Engineer: This site on a TetR-like C-terminal domain-containing protein from Actinomycetes mixes acidic side chains, exposed hydrophobic patches and arginines. How does a nanobody cover the greasy parts while accommodating both kinds of charge?

The target is: DIESPYDLVEAAIESAAVTTTTPRYRALVARVYGSAVSHPGLMAVYWNRYILPRRELAARLLARARECGTVAADTDCDVAIDMMVGAITYRVLQPDPPDIDEMRRYLRAVYRRVGLLA

The starting nanobody, numbered sequentially rather than by an antibody scheme, is: QVQLVESGGGSVQAGGSLRLSCAASGVTGIIVKMGWFRQAPGKQREFVAAIGSIRGRIYYADSVKGRFTITRDNAKNTMYLQMDSLKPEDTAVYYCNALILSRGYRFERYWGQGTQVTVSS

Predicted complex (target, then binder):
Amino acid sequence: DIESPYDLVEAAIESAAVTTTTPRYRALVARVYGSAVSHPGLMAVYWNRYILPRRELAARLLARARECGTVAADTDCDVAIDMMVGAITYRVLQPDPPDIDEMRRYLRAVYRRVGLLA
Amino acid sequence: QVQLVESGGGSVQAGGSLRLSCAASGVTGIIVKMGWFRQAPGKQREFVAAIGSIRGRIYYADSVKGRFTITRDNAKNTMYLQMDSLKPEDTAVYYCNALILSRGYRFERYWGQGTQVTVSS
Repeated sequence: DIESPYDLVEAAIESAAVTTTTPRYRALVARVYGSAVSHPGLMAVYWNRYILPRRELAARLLARARECGTVAADTDCDVAIDMMVGAITYRVLQPDPPDIDEMRRYLRAVYRRVGLLA
Repeated sequence: QVQLVESGGGSVQAGGSLRLSCAASGVTGIIVKMGWFRQAPGKQREFVAAIGSIRGRIYYADSVKGRFTITRDNAKNTMYLQMDSLKPEDTAVYYCNALILSRGYRFERYWGQGTQVTVSS
């Protein structure tokens, strides 16, 4: 198999790990989520600019996994995507945030749970 | 923009060896994998070998297993194809290929211009 879906997923994980383990990213997430109710316009901008492209990538990976049979055809993709995006958000806001290697391991475990990795 | 530059092609007698290199430049996203395809005159382009950039998973076409070895140097964004025990059937233009996850979260495929490998009997 010259184009394994797992290679695509590994690249997505690497992209996320590089981006989300910076202090700049953690500060941004904390600000936006902490003010989502009081300043919903800020959340809306953040959602459209930063969240949606990651959700679209996750959706494409899930669609490919369905085609390959590694994810069940009846998988609730919106929930699976919420699990993947939410895990990143929750993990970076914990008191002891991960370094890049810890985030790589964490995301592999998350993606394995939703069926995108074996 | 992304450029792939092959080198190392040439002419060799059957049983000989060649080492191809492919250097990637202008990459702003994540290289997913790099690989080699080849095309002989009058034939369709066929897969030869590939290596994943993150986990290093290696893939070979059956026709080259045991004779060709693919490796990478991620620091230089360069991959290599060591071709041993070459046969006249290996004669082809060899194309470097890279699959890249762009900063816009799209998978994009890039090709080099090719390098000629000629194996004479």

Analyst: Its loops meet a mostly helical surface, including target D7 through S15 and P53 through L61. All structures and binding effects here are computed by a model, not measured.

Engineer: Take I54R with R106D. Binder I54, in CDR2, lies against target E10 and E14, while R106 in CDR3 grazes target R60.

Analyst: The mutant is predicted to bind much more weakly and has no reliable pose. Both new charges look complementary, but exposed salt bridges may not repay the loss of isoleucine's packing.

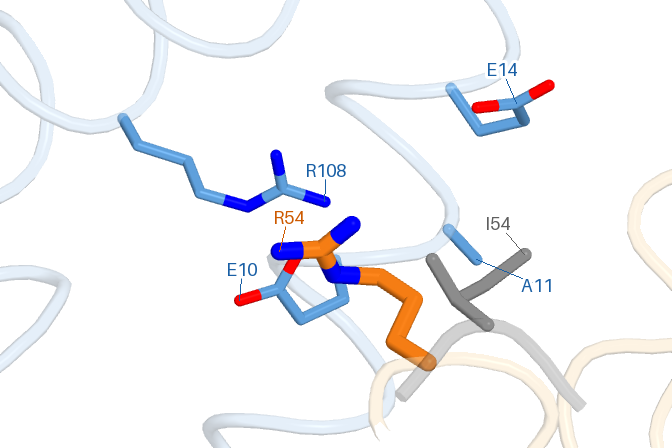
I54R overlaid on the incumbent's pose near target E10, A11, E14 and R108, with the old side chain gray, the new one orange and target residues blue. Only one of the repeated predictions is pictured each time, with dashes for its possible hydrogen bonds; a bond that most other predictions lack is treated as absent in the text.

Engineer: What about L99F and R109Q in CDR3? L99 brushes target E3 and L8, and R109 forms a salt bridge with E3.

Analyst: That pair is computed to be strongly unfavorable, and the model cannot place it confidently. Phenylalanine could crowd the interface, and glutamine gives up the charge, but their effects aren't separated.

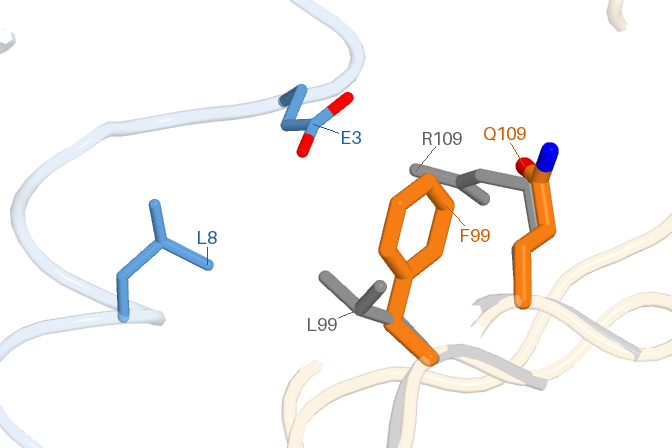
R109Q and L99F overlaid on the incumbent's pose, beside target E3 and L8.

Engineer: Consider V32N, L99M and F107S. V32 in CDR1 covers target D7, L8 and A11; F107 in CDR3 covers L8, L57 and L61; L99 is marginal.

Analyst: This mutant is predicted to bind far more weakly, with no dependable geometry. Two hydrophobic side chains around target L8 turn polar, which plausibly leaves the leucine patch poorly covered.

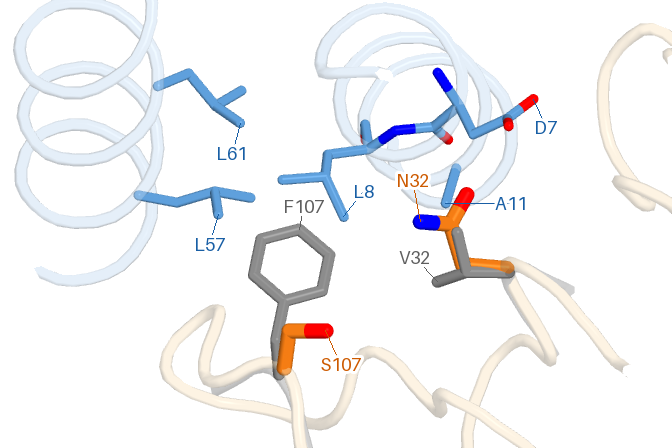
V32N and F107S overlaid on the incumbent's pose, with target D7, L8, A11, L57 and L61.

Engineer: And R57K with Y105W? Binder R57 in CDR2 hydrogen-bonds to target S4 and leans on Y6. Y105 in CDR3 rests on target P53, R54 and L57, and hydrogen-bonds to R54 and, through backbone, to R60.

Analyst: Together they are computed to be very unfavorable, leaving the pose uncertain. Lysine keeps the charge with fewer hydrogen-bond donors, and tryptophan adds bulk. Either could disturb the fit.

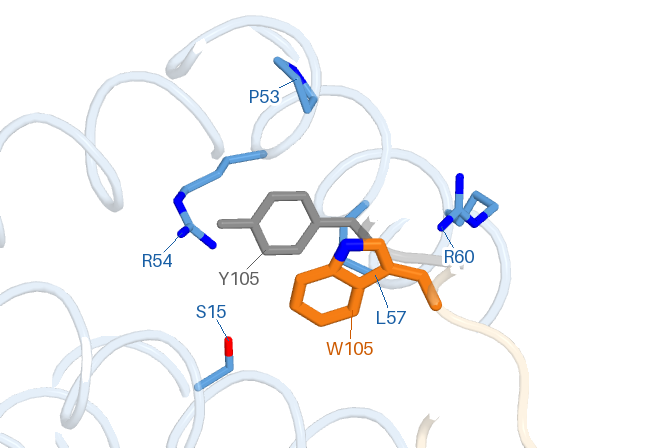
Y105W among target S15, P53, R54, L57 and R60.

Engineer: Suppose Y105F comes with I54L and R55G. Y105 and I54 still have their original contacts. R55 in CDR2 lies against target E10 and R108, close to the latter's positive charge.

Analyst: It is predicted to bind much more weakly, without a credible pose. Glycine removes the repulsion but may loosen the loop. The other edits change a side chain's branching and delete a hydroxyl, so the cause stays open.

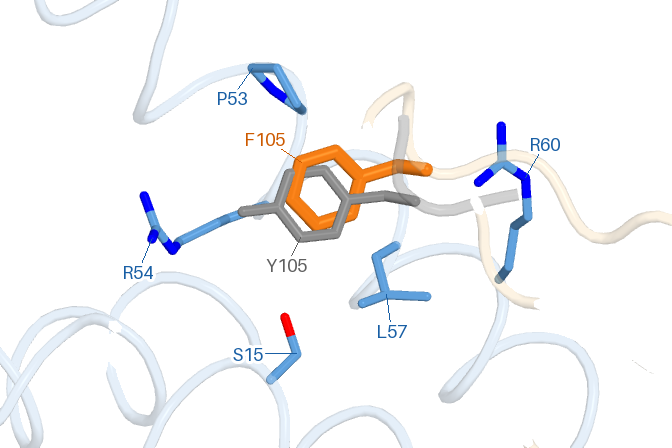
Y105F with target S15, P53, R54, L57 and R60.

Engineer: How about I30V and R55T? I30 in CDR1 sits on target A11, E14 and S15, and R55 is that arginine beside target R108.

Analyst: The mutant is predicted to bind more tightly and becomes the incumbent, carrying both edits forward. V30 keeps the same partners, while T55 hydrogen-bonds to target D7 and nestles against D7 and E10. Trading repulsion for a short polar contact may help, though valine could contribute. Elsewhere, binder K33 loses its salt bridge to D7, and framework F47 leaves target I2.

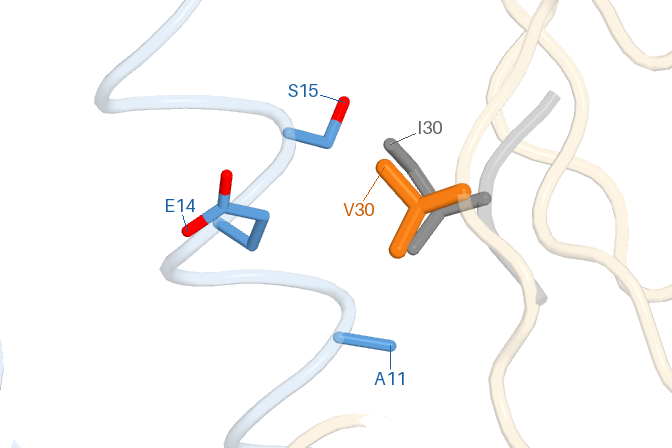
I30V against target A11, E14 and S15.

Engineer: From there, take V30G, V32A and R106Y. The valines flank target A11, with V30 reaching E14 and S15 and V32 reaching D7 and L8. R106 only skims target R60.

Analyst: The set is computed to be highly unfavorable, and no trustworthy pose emerges. Shrinking both valines probably strips nonpolar cover from the helix, though tyrosine's effect is unknown.

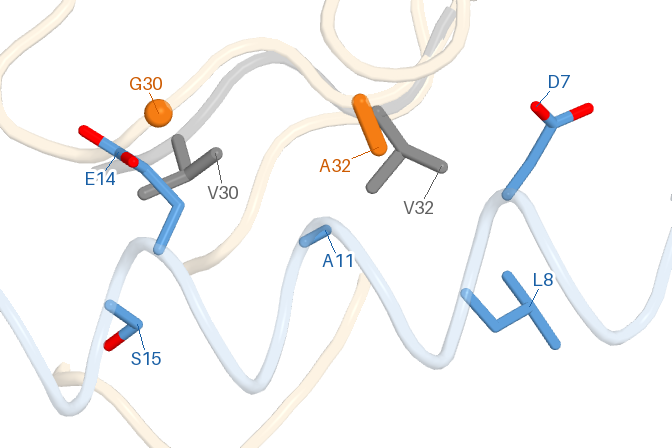
V32A and V30G overlaid on the incumbent's pose, with target D7, L8, A11, E14 and S15.

Engineer: What if V30 stays, and V32A pairs with R106Q? That trims the side chain over target D7, L8 and A11 and neutralizes the one near R60.

Analyst: This too is predicted to bind far more weakly, with its placement unresolved. Since R106 makes so little contact, lost valine packing is the likelier cause, but every mutant changing V32 also changes something else.

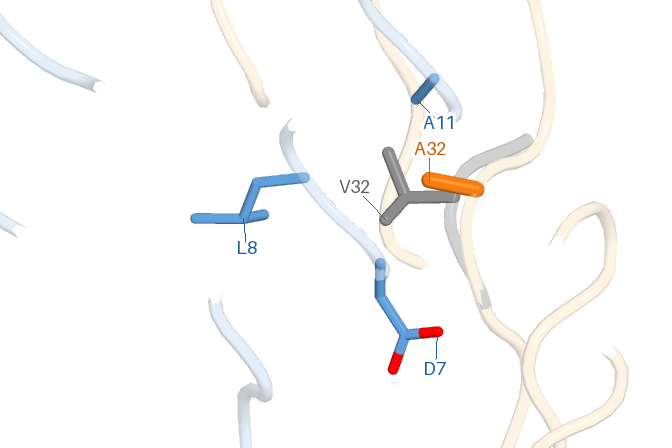
V32A overlaid on the incumbent's pose, facing target D7, L8 and A11.

Engineer: Now T55L and R57P. T55 touches target D7 and E10 and hydrogen-bonds to D7; binder R57 contacts target S4 and Y6.

Analyst: They are computed to be strongly unfavorable, and the pose is unreliable. Leucine has no hydroxyl to offer D7, while proline drops arginine's donors and constrains the CDR2 backbone. Both could matter.

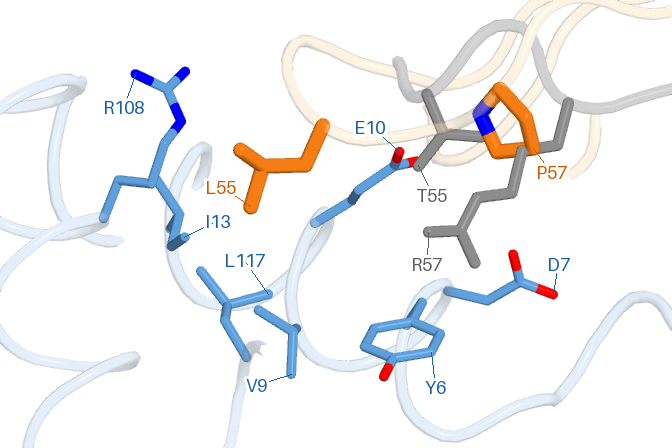
T55L and R57P near target Y6, D7, V9, E10, I13, R108 and L117.

Engineer: What do S53R, R103L and R109D do? S53 in CDR2 and R103 in CDR3 have no persistent target contact, and R109 pairs with target E3.

Analyst: This mutant is predicted to bind more tightly, so all three edits enter the incumbent. None of the new residues touches the target consistently, and the E3 salt bridge is gone, although binder Y59 gains packing against target S4. The contacts don't really explain the gain. They do suggest that the bridge is dispensable.

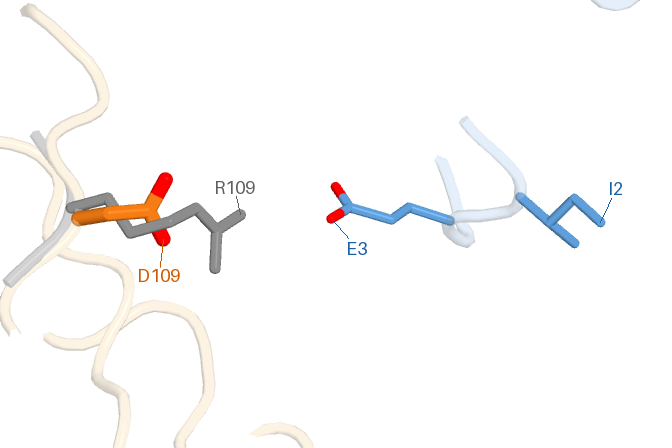
R109D with target I2 and E3.

Engineer: Take Y59R and L101D. Y59 in CDR2 rests on target S4 and hydrogen-bonds to D7. L101 in CDR3 covers target A11, A12 and L57.

Analyst: The combination is computed to be very unfavorable, with no convincing pose. Burying a carboxylate against alanines and leucine would cost hydration without supplying a partner. That makes L101D the natural suspect, though it isn't isolated.

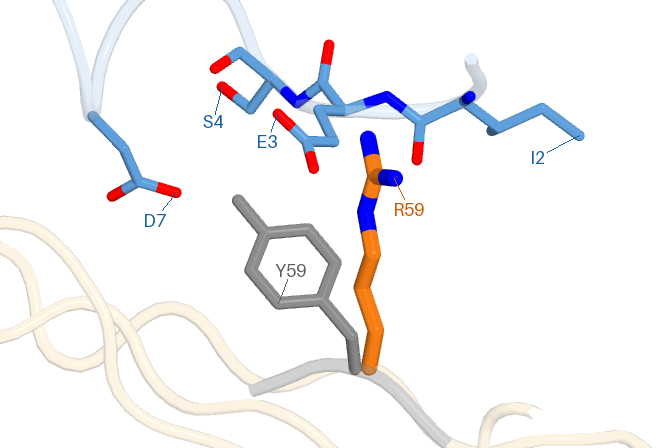
Y59R overlaid on the incumbent's pose, near target I2, E3, S4 and D7.

Engineer: And T55I, L99I and Y105W? T55 bonds to target D7, L99 grazes E3 and L8, and Y105 contacts target P53, R54, L57 and R60.

Analyst: That mutant is predicted to bind much more weakly, and its geometry is uncertain. Isoleucine retains threonine's branching but lacks its hydroxyl. Tryptophan appears in another weakened mutant too, so its bulk is an equally plausible cause.

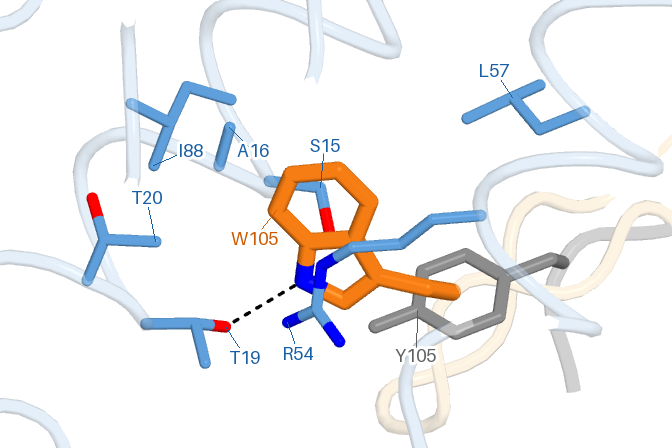
Y105W with target S15, A16, T19, T20, R54, L57 and I88.

Engineer: What about replacing two tyrosines, with Y59T and Y105Q? Y59 meets target S4 and D7, and Y105 lies along target P53, R54, L57 and R60.

Analyst: It is predicted to bind about as tightly, and the incumbent stays. T59 makes no lasting contact, and binder K33 leaves target E3. Q105 keeps the packing and the backbone bond to R60, while swapping the hydrogen bond to R54 for one to target S15. Neither ring appears essential, although a gain could be masking a loss.

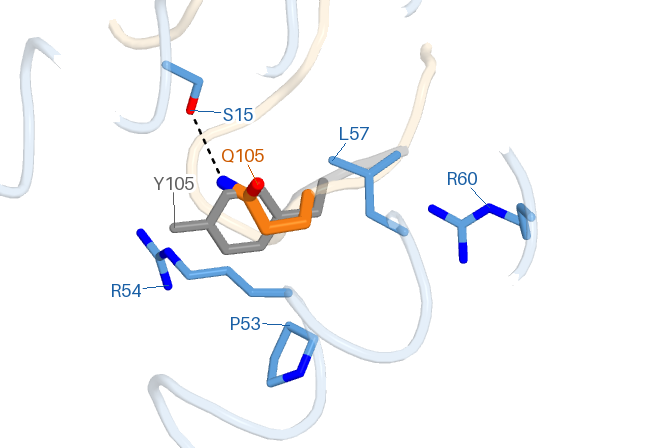
Y105Q among target S15, P53, R54, L57 and R60.

Engineer: Consider V30I with T55G. V30 sits on target A11, E14 and S15, and T55 on D7 and E10.

Analyst: The pair is computed to be strongly unfavorable and yields no confident placement. Isoleucine fits at this position in the starting design, so I suspect glycine, which loses the D7 bond and adds flexibility.

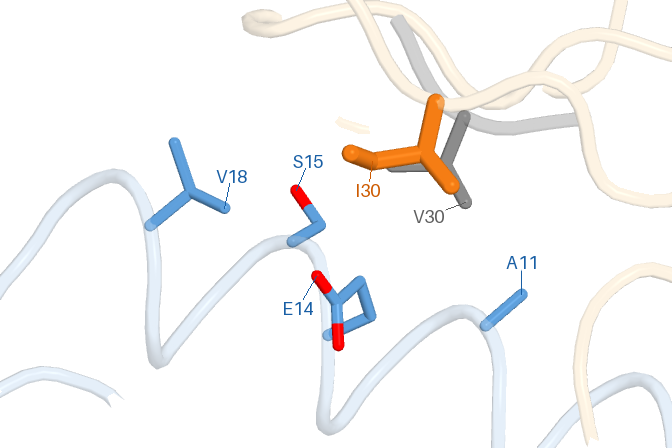
V30I beside target A11, E14, S15 and V18.

Engineer: And V30I with T55R? That restores the starting residues where V30 meets target A11, E14 and S15 and T55 meets D7 and E10.

Analyst: The reversion is predicted to bind far more weakly, without a reliable pose. This supports keeping V30 and T55 as a pair. Arginine may again repel target R108, but the starting design accommodates both residues, so the other retained edits probably influence the penalty.

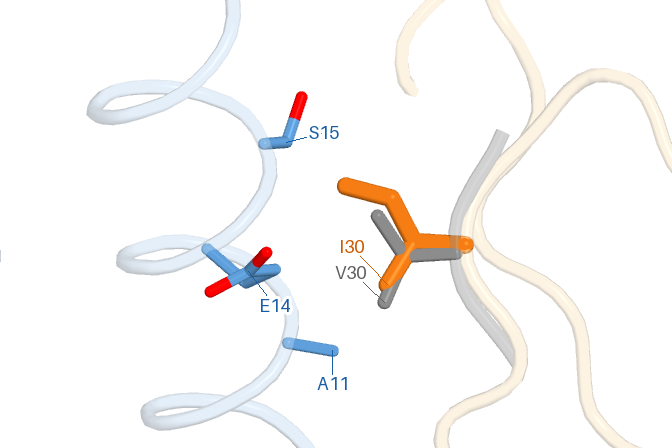
V30I overlaid on the incumbent's pose, against target A11, E14 and S15.

Engineer: How do G52Y and I54L fare? G52 in CDR2 just brushes target D7, and I54 lies against E10 and E14.

Analyst: They are computed to be highly unfavorable. Y52 touches target E3 and D7 and hydrogen-bonds to E3, L54 keeps isoleucine's partners, and binder R57 gains a salt bridge to D7. However, V32 loses target D7 and L8, and K33 loses E3. The added ring may push CDR1 off the helix, trading close packing for less useful polar contacts.

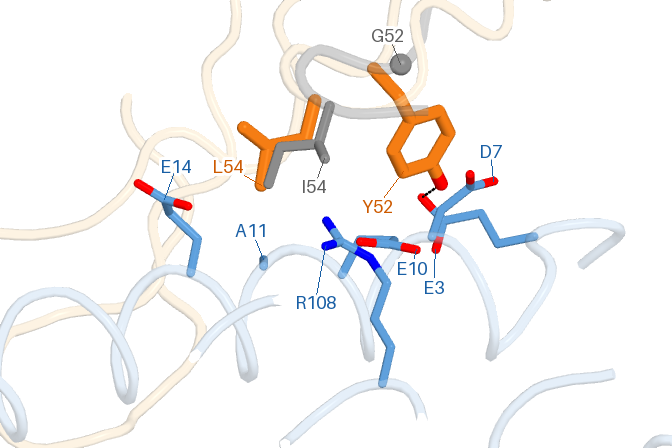
I54L and G52Y with target E3, D7, E10, A11, E14 and R108.

Engineer: Which design comes out best overall?

Analyst: The incumbent carrying I30V, S53R, R55T, R103L and R109D. It is predicted to bind much more tightly than the start, with moderate confidence in the modelled interface.

Its sequence is: QVQLVESGGGSVQAGGSLRLSCAASGVTGVIVKMGWFRQAPGKQREFVAAIGRITGRIYYADSVKGRFTITRDNAKNTMYLQMDSLKPEDTAVYYCNALILSLGYRFEDYWGQGTQVTVSS

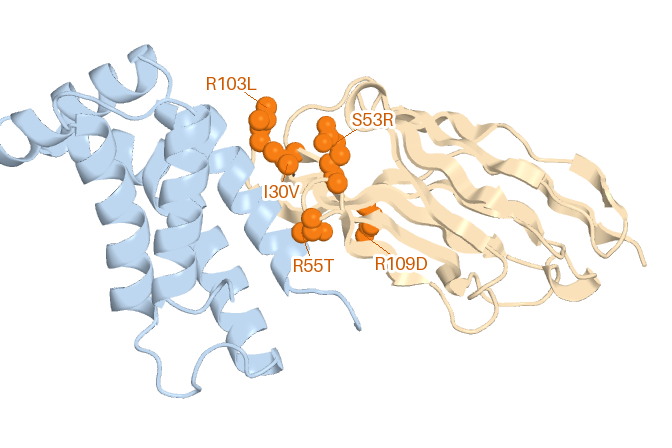
The whole final complex, with the target pale blue, the binder pale orange and side chains differing from the start as orange spheres.

Engineer: So what does this target want from a binder?

Analyst: The predictions favor hydrophobic cover from binder V32, L101 and F107 over target L8, A11, A12, L57 and L61, with compact, branched V30 and I54 along the helix near E14. They favor a small hydrogen-bond donor at binder position 55, facing target D7. Binder Y59 also bonds to D7 and K33 touches target E3, but both contacts seem expendable. Position 105 suits a side chain that can both pack and hydrogen-bond, such as tyrosine or glutamine.

Because the edits come in groups, the cautions are inferences. The predictions lean against shrinking the hydrophobic residues or making them polar, adding bulk at binder positions 52 or 105, and putting positive charge beside target R108. They also give no reason to sacrifice packing for a salt bridge, however acidic the surface looks.